# Designing an antibody against an acidic helix and its neighbouring strand: a worked example

The target is a KTSC domain-containing protein from Sutterella, and the binder is an antibody Fv made of a heavy and a light chain. The site poses a mixed chemical problem. One helix presents a run of acidic side chains, which calls for positive charge. Beside it lie a tyrosine, nonpolar side chains and exposed backbone, which call for packing and hydrogen bonds. A good interface must serve both at once.

Every structure and every binding outcome here is calculated, not measured, and whether any of these antibodies binds in reality is unknown.

Target sequence: MKRIPIHRGGITSAGYDRTRRWLDVEFDTKRVLRAENVGSEIADRFLHSSAPHEYWKEEIEDVYTVREISAKESDEEKPAAKKSIDDLKRLFGDL

Starting design, heavy then light chain: VH: EVQLVESGGGLVQPGGSLRLSCAASGFTFSDHAMHWVRQAPGKGLEWVSAITRRSINTYYADSVKGRFTISRDNSKNTLYLQMNSLRAEDTAVYYCARKLEGGIPSTIAFAVWGQGTLVTVSS VL: DIQMTQSPSSLSASVGDRVTITCQASQDIRTWLNWYQQKPGKAPKLLIYDTSKLQTGVPSRFSGSGSGTDFTFTISSLQPEDIATYYCQQGYQRPYTFGQGTKVEIK

Here is the predicted structure of the unmutated complex.
Amino acid sequence: MKRIPIHRGGITSAGYDRTRRWLDVEFDTKRVLRAENVGSEIADRFLHSSAPHEYWKEEIEDVYTVREISAKESDEEKPAAKKSIDDLKRLFGDL
Amino acid sequence: EVQLVESGGGLVQPGGSLRLSCAASGFTFSDHAMHWVRQAPGKGLEWVSAITRRSINTYYADSVKGRFTISRDNSKNTLYLQMNSLRAEDTAVYYCARKLEGGIPSTIAFAVWGQGTLVTVSS
Amino acid sequence: DIQMTQSPSSLSASVGDRVTITCQASQDIRTWLNWYQQKPGKAPKLLIYDTSKLQTGVPSRFSGSGSGTDFTFTISSLQPEDIATYYCQQGYQRPYTFGQGTKVEIK
């Protein structure tokens, strides 16, 4: 998934994969955390929150399964260069 | 000591209503999501509902959706379950529970439980 | 919903015996499986979380293993105080479902 810049509340970036229902959050410590089975409404509220770290702790961390992912896992999910137009539209068109 | 104490159980007729309370002590209640889990007599455990720290999001098992409402009052350190349109199959001991506290990975495991309160739905 | 199936439904064993209980999930839950002990008239007690991690204060004779859909709970040497019903529970996805339980008795 593509992460977007946040740069607030100790969060560097965050991204959401609607198909897999993964919400990934990169912290200023360089840790990337994945919450699984997250609906698009919760993800959208997090991404638009004026206090995203508080939202993460209060609305996500306590009621979703969360694990740390490796830098390798995170990089493998980025869009590849030279993808087809349809692939790029699928990855970016709904974000 | 971390404690959860349920109350408000009792005998009620089908179609009736009942409100359960769960009094929390020994921890900062407003820092935790809370859950209800029930157990029919002689049966297994069933997760019922969850509420986030500030009540912004609530979640329900399909078997209770539309009939039960979870809520909390953080100023009173109290969790509630409003149960409406009660059915015989809602007969159970109702537990409030708090998820395991800790770092990542964060799993949904119930580390703190109350003693439970019995709800009997019978004519 | 993810169905959790325990085996056996009940067992009887002697003090000192190795006891094994299995739990099967209807779909892959990775490692997000927890084990509880419940004694009559008491609330459940968390023993093991995330497949194999012991909760604080839980004796080391309790252990867990597995991944994906197949999980095992073991008591290496059954003690009289271990008479209880044991439940597995998946913490992966709502609703957080439990197995039907395994009743352990001393013969």
């Amino acid at each position: 998934m593509k992460r977007i810049p946040i740069h607030r509340g100790g969060i560097t970036s965050a991204g959401y994969d609607r198909t897999r229902r993964w919400l990934d959050v990169e912290f200023d410590t360089k840790r990337v955390l994945r919450a699984e089975n997250v609906g698009s409404e919760i993800a959208d509220r997090f991404l638009h929150s004026s206090a995203p770290h508080e939202y993460w702790k209060e609305e996500i961390e306590d009621v979703y399964t969360v694990r740390e992912i490796s830098a390798k896992e995170s990089d493998e999910e980025k869009p590849a260069a030279k993808k087809s137009i349809d692939d790029l539209k699928r990855l970016f068109g709904d974000l | 000591e971390v404690q959860l104490v349920e109350s408000g159980g009792g005998l009620v007729q089908p179609g009736g209503s009942l409100r359960l309370s769960c009094a929390a002590s020994g921890f900062t209640f407003s820092d935790h999501a809370m859950h209800w889990v029930r157990q029919a007599p002689g049966k297994g455990l069933e997760w019922v509902s969850a509420i986030t720290r500030r009540s912004i999001n609530t979640y329900y098992a399909d078997s209770v959706k539309g009939r039960f409402t979870i809520s909390r009052d953080n100023s009173k350190n109290t969790l509630y379950l409003q149960m409406n349109s009660l059915r015989a199959e809602d007969t159970a001991v109702y537990y409030c529970a708090r998820k395991l506290e800790g770092g990542i990975p964060s799993t949904i495991a119930f580390a703190v439980w109350g003693q439970g309160t019995l709800v009997t739905v019978s004519s | 919903d993810i169905q959790m199936t325990q085996s056996p439904s009940s067992l009887s064993a002697s003090v000192g015996d190795r006891v094994t209980i299995t739990c099967q999930a209807s779909q892959d839950i990775r490692t997000w499986l927890n084990w509880y002990q419940q004694k009559p008239g008491k609330a459940p007690k968390l023993l093991i979380y995330d497949t194999s991690k012991l909760q604080t204060g839980v004796p080391s004779r309790f252990s867990g293993s597995g991944s994906g859909t197949d999980f095992t709970f073991t008591i290496s040497s059954l003690q009289p105080e271990d008479i209880a019903t044991y439940y597995c529970q998946q913490g992966y996805q709502r609703p957080y479902t439990f197995g039907q339980g395994t009743k352990v008795e001393i013969k």

Residues are numbered sequentially along each chain. In the starting model, heavy R53 and R54 in CDR-H2 face target D62 and E58, while heavy I104 in CDR-H3 packs against target L33, V66, R67 and E68. Light R30 in CDR-L1 pairs with target E36. Each variant below is compared with the parent, the best design so far.

1. The first variant combines heavy T107S in CDR-H3 with light Q93M and R94M in CDR-L3. Heavy T107 has no steady contact with the target. Light Q93 packs against target N37, and light R94 packs against target Y64 while hydrogen bonding to Y64 and to the backbone of V63. Together the substitutions are predicted to be advantageous, and the variant becomes the parent. M93 keeps its packing on N37, and M94 keeps Y64 but gives up the hydrogen bonds; S107 only grazes target T65. Methionine's nonpolar side chain probably suits the tyrosine ring, though the trio cannot show which substitution helps.

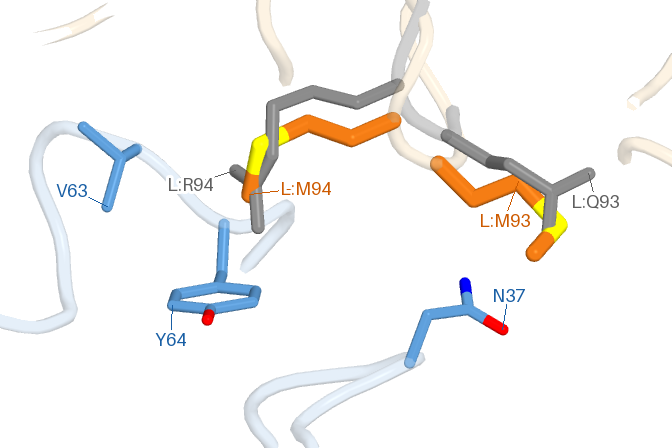
Close-up of light R94M and light Q93M, with old side chains in gray, new ones in orange and target residues N37, V63 and Y64 in blue. Throughout, dashed lines are the polar contacts of just the one model drawn; the text follows the consensus of the predictions, so the two can differ.

2. The next variant carries heavy T52I and I56K in CDR-H2 and I108Y in CDR-H3. In the parent, T52 hydrogen bonds to target E59 and packs on E59 and V63, I56 packs on E59, and I108 packs on V63 and Y64. The combination is predicted to destabilize the complex strongly, and the parent stands. The model does not settle on a reliable placement for the variant, so its contacts cannot be read. Charge alone would favor a lysine near E59, so the result stays unexplained and no single substitution can be blamed.

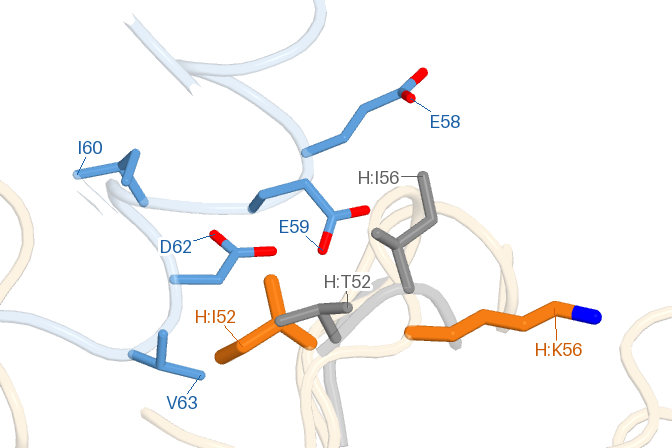
Close-up of heavy T52I and heavy I56K, with the variant laid onto the earlier design's pose and target residues E58, E59, I60, D62 and V63 drawn.

3. Here a single substitution, heavy I108Q, changes the CDR-H3 residue that packs on target V63 and Y64. Predicted binding is improved, and Q108 joins the parent. The glutamine keeps both packing contacts and adds a side-chain hydrogen bond to the backbone of Y64. Two contacts elsewhere disappear: the backbone hydrogen bond from heavy A33 to D62, and the one from heavy R53 to the backbone of K57. The likely gain is polarity, since isoleucine's side chain cannot hydrogen bond.

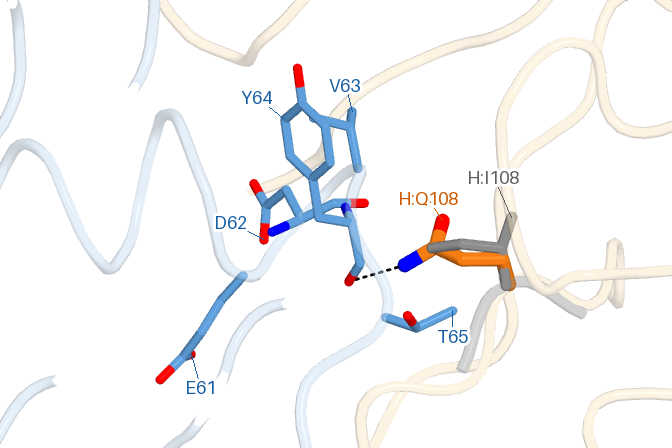
Close-up of heavy I108Q, with target residues E61, D62, V63, Y64 and T65 drawn.

4. This variant pairs heavy N57K in CDR-H2 with light R30I in CDR-L1. Heavy N57 hydrogen bonds to target R45, Y55 and E59, and light R30 forms a salt bridge with target E36. The pair is predicted to be strongly damaging, and the parent is retained. K57 is left packing on target I42, and I30 has only a marginal contact with E36. Heavy R53 regains its bond to the K57 backbone of the target. A plausible reason is lost polar pairing at both sites, but their shares cannot be separated.

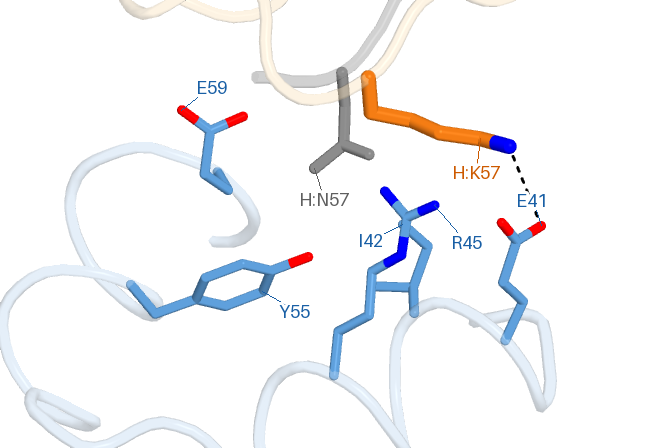
Close-up of heavy N57K, with target residues E41, I42, R45, Y55 and E59 drawn.

5. Heavy Y59M in CDR-H2 is tested with heavy I104D in CDR-H3. Y59 packs on target V63 and Y64 and hydrogen bonds to Y64; I104 packs on L33, E61, V66, R67 and E68. Predicted binding is sharply reduced, so neither substitution is kept. No trustworthy pose emerges, and new contacts cannot be assigned. One possible reason is that aspartate brings negative charge to a position that packs beside nonpolar L33 and V66 and acidic E61 and E68.

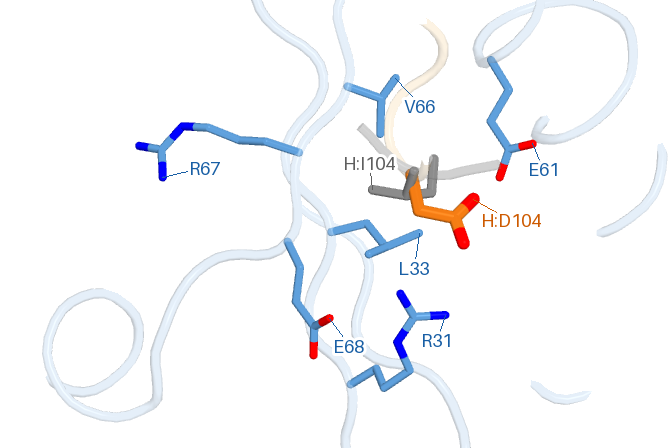
Close-up of heavy I104D, with the variant laid onto the earlier design's pose and target residues R31, L33, E61, V66, R67 and E68 drawn.

6. Heavy I56E stands alone in this variant. The parent's I56, in CDR-H2, packs on target E59. The substitution is predicted to be damaging, and I56 stays. E56 still packs on E59, but now sets one negative charge close to another. Repulsion between the two acids is the likely cause.

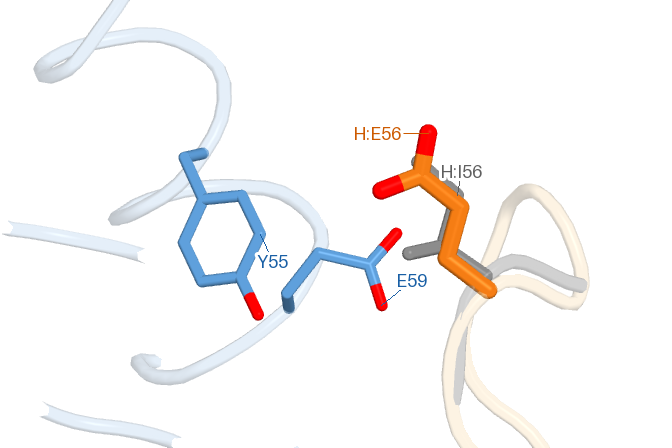
Close-up of heavy I56E, with target residues Y55 and E59 drawn.

7. Positions 59 and 104 of the heavy chain change again, this time as Y59V and I104Y. The parent residues are the tyrosine on target V63 and Y64 and the isoleucine on L33, E61, V66, R67 and E68. The variant is predicted to destabilize the complex strongly, and the parent is unchanged. V59 has no steady contact, while Y104 packs on target G10 and H53 and makes a backbone hydrogen bond to T29, a different set of partners altogether. Heavy N57 loses its bonds to R45 and Y55, and heavy S106 its bond to the E61 backbone. Valine cannot replace tyrosine's hydrogen bond, which may contribute, but the two effects remain entangled.

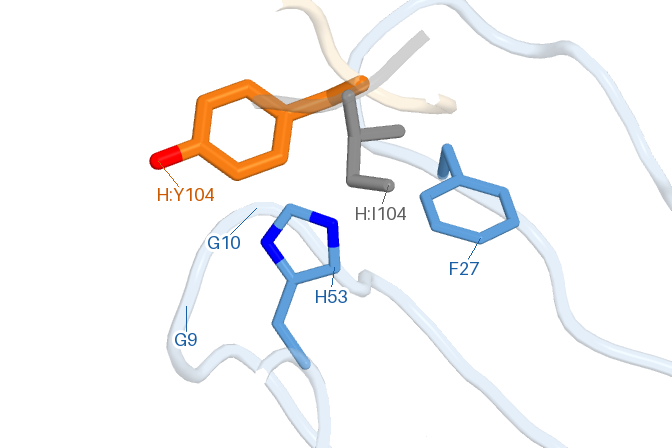
Close-up of heavy I104Y, with the old binder laid onto the new pose and target residues G9, G10, F27 and H53 drawn.

8. Heavy Q108F is a single substitution in CDR-H3. Q108 packs on target V63 and Y64 and hydrogen bonds to the Y64 backbone. Predicted binding is greatly reduced, and Q108 remains in the parent. F108 packs on D62, V63 and Y64, yet the hydrogen bond is gone, and heavy S106 no longer packs on V66. The aromatic ring offers surface but no hydrogen-bonding group, which probably matters beside exposed backbone.

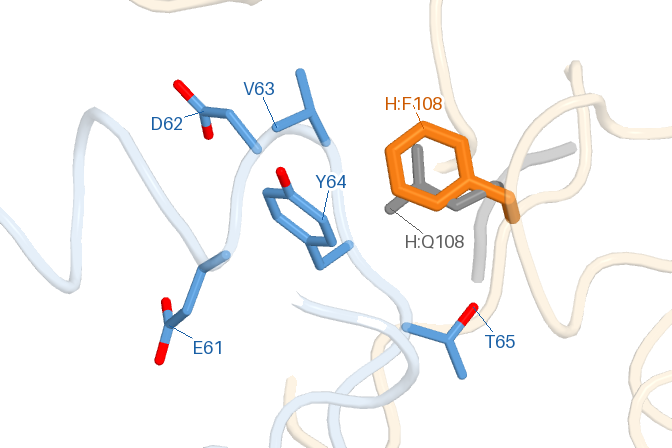
Close-up of heavy Q108F, with target residues E61, D62, V63, Y64 and T65 drawn.

9. This variant joins heavy N57D with light Y92E and Y96F in CDR-L3. N57 hydrogen bonds to target R45, Y55 and E59. Light Y92 packs on E36 and N37 and hydrogen bonds to both, while the side chain of Y96 bonds to the V63 backbone. The set is predicted to be strongly damaging and is not carried forward. D57 gains a salt bridge with R45 and keeps Y55, but sits near E59; E92 likewise sits near E36, though it still bonds to N37. F96 makes only slight contact with V63. Two new acids beside target acids offer a likely reason, without showing which substitution costs most.

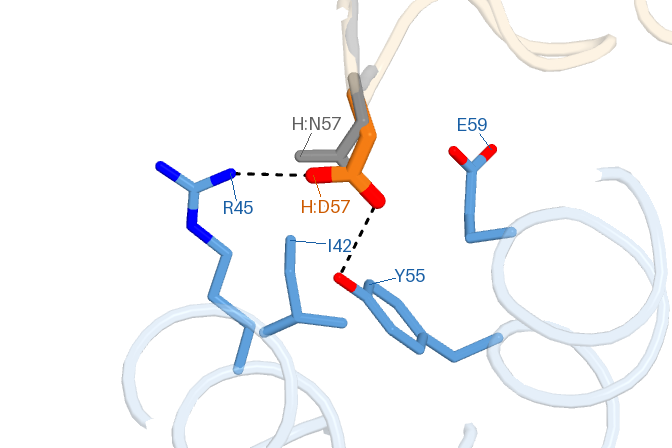
Close-up of heavy N57D, with target residues I42, R45, Y55 and E59 drawn.

10. Heavy I56L is combined with light Y96H. I56 packs on target E59, and Y96 hydrogen bonds through its side chain to the V63 backbone. The pair is predicted to stabilize the complex and becomes the parent. L56 packs on both Y55 and E59, whereas H96 loses the hydrogen bond and makes only slight contact with V63. Heavy A33 also stops packing on D62. The added nonpolar contact with Y55 may account for the gain, but the histidine's share is unknown.

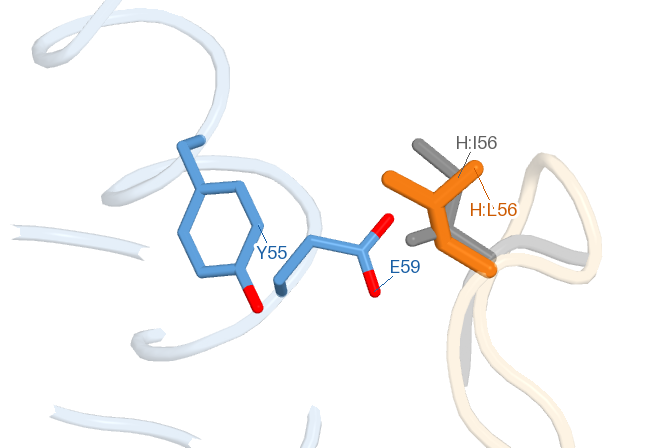
Close-up of heavy I56L, with target residues Y55 and E59 drawn.

11. Three substitutions come together: heavy Q108I, light M94R and light H96F. In the parent, Q108 packs on target V63 and hydrogen bonds to the backbones of D62 and Y64, M94 packs on Y64, and H96 only brushes V63. Predicted binding is reduced, and the parent holds. I108 packs on V63 and Y64 without hydrogen bonds. R94 packs on Y64 and bonds to it and to the V63 backbone, while F96 adds nothing firm. The loss of glutamine's hydrogen bonds is a plausible cause, though the trio does not isolate it.

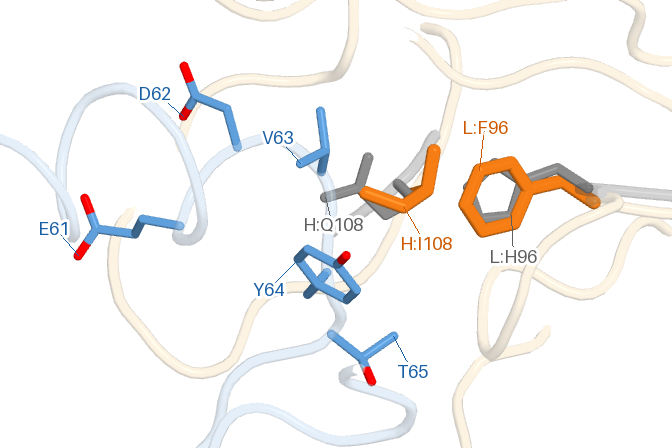
Close-up of heavy Q108I and light H96F, with target residues E61, D62, V63, Y64 and T65 drawn.

12. Heavy R53I, R54I and N57H all fall in CDR-H2. R53 packs on target E58 and forms a salt bridge with D62, R54 forms one with E58, and N57 packs on I42 and hydrogen bonds to R45, Y55 and E59. The variant is predicted to be damaging and is set aside. I53 and I54 both pack on E58, with a backbone hydrogen bond from I53, and H57 keeps its bond to Y55. Heavy K99 gains a salt bridge with D62. Even so, two positive charges facing an acidic helix are gone, which probably outweighs the new contacts.

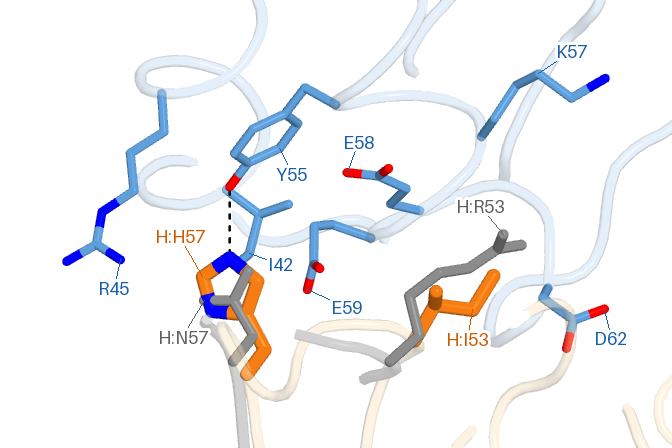
Close-up of heavy N57H and heavy R53I, with target residues I42, R45, Y55, K57, E58, E59 and D62 drawn.

13. Heavy R53Q is joined by P105E and A111E in CDR-H3. R53 packs on target E58 and pairs with D62, P105 makes slight contact with V66, and A111 has no steady contact. The combination is predicted to destabilize the complex strongly, leaving the parent in place. The modelled placement is too uncertain to read contacts from. Removing a positive charge and adding two negative ones near an acidic surface is a likely, but untested, explanation.

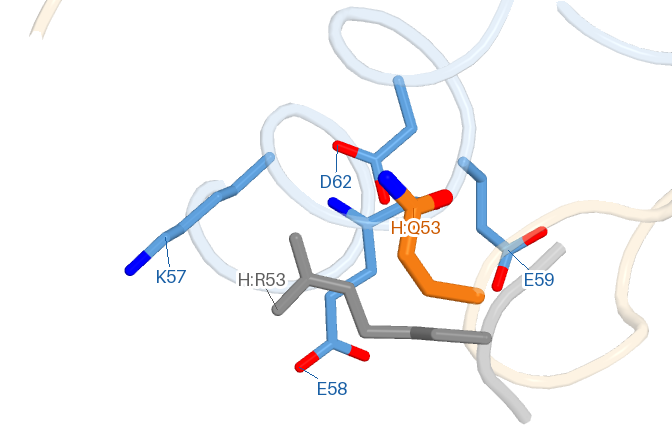
Close-up of heavy R53Q, with the variant laid onto the earlier design's pose and target residues K57, E58, E59 and D62 drawn.

14. Heavy R54T isolates the CDR-H2 arginine that forms a salt bridge with target E58. Predicted binding is sharply reduced, and R54 is kept. T54 packs on E58 and hydrogen bonds to E59, and heavy R53 gains a hydrogen bond to the K57 backbone, but heavy Y59 no longer packs on V63. Threonine carries no charge, so the lost salt bridge is the likeliest reason.

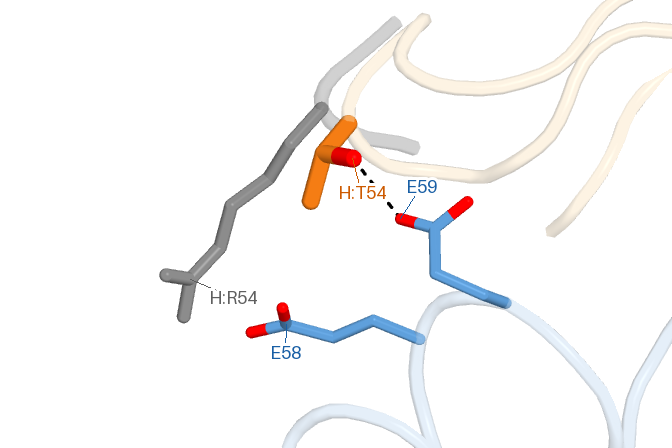
Close-up of heavy R54T, with target residues E58 and E59 drawn.

15. Heavy P105T and Q108I are combined with light R30S. P105 makes slight contact with target V66, Q108 packs on V63 and hydrogen bonds to the D62 and Y64 backbones, and R30 pairs with E36. Together they are predicted to be damaging, and the parent stays as it was. T105 packs on R67 and I108 on V63, while S30 has no steady contact. Heavy I104 also loses E61, V66 and R67. Lost polar pairing at positions 108 and 30 is a reasonable inference, but the shares are unresolved.

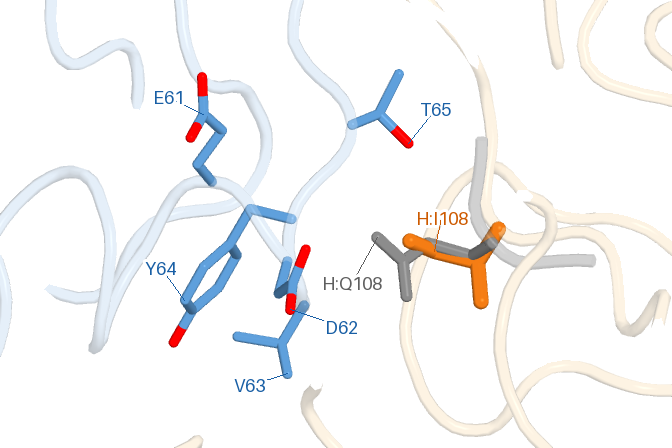
Close-up of heavy Q108I, with target residues E61, D62, V63, Y64 and T65 drawn.

The best design overall is the variant of paragraph 10. It differs from the start by heavy I56L, T107S and I108Q and light Q93M, R94M and Y96H, and its predicted binding is far better than the starting design's.

Final design, heavy then light chain: VH: EVQLVESGGGLVQPGGSLRLSCAASGFTFSDHAMHWVRQAPGKGLEWVSAITRRSLNTYYADSVKGRFTISRDNSKNTLYLQMNSLRAEDTAVYYCARKLEGGIPSSQAFAVWGQGTLVTVSS VL: DIQMTQSPSSLSASVGDRVTITCQASQDIRTWLNWYQQKPGKAPKLLIYDTSKLQTGVPSRFSGSGSGTDFTFTISSLQPEDIATYYCQQGYMMPHTFGQGTKVEIK

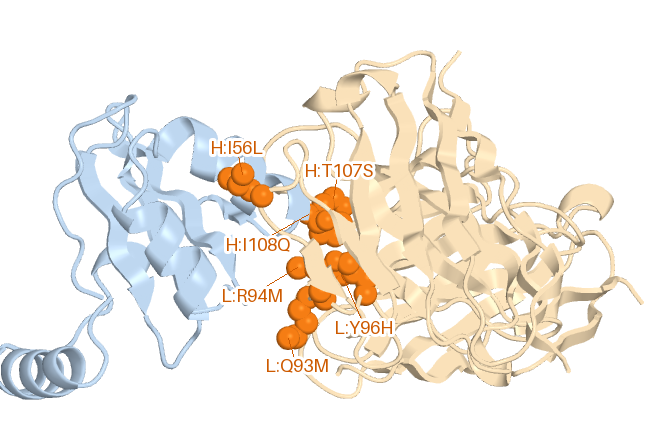
The whole final complex, with the target in pale blue, the binder in pale orange and the side chains that differ from the start as orange spheres.

What does this target want from a binder? Above all, the predictions favor positive charge facing the acidic helix. Heavy R54 has the clearest support, because replacing it alone is costly; heavy R53 and light R30 fit the same pattern, but were changed only in company. Heavy 108 favors a side chain that can both pack on V63 and hydrogen bond to nearby backbone: glutamine does better than isoleucine or phenylalanine in single substitutions.

Heavy 56 favors a nonpolar side chain. Glutamate alone is damaging there, and leucine appears in an improved pair. Heavy Y59, I104 and N57 are best left alone, since every variant that changes them loses, though never through a single substitution. Light M94, packing on Y64, belongs to an improved trio, and its own effect remains unproven, as does that of light H96.

The main thing to avoid is new negative charge near the target's acids. The other is judging a substitution by the number of its contacts, since several losing variants gain contacts while giving up a salt bridge or a well-placed hydrogen bond.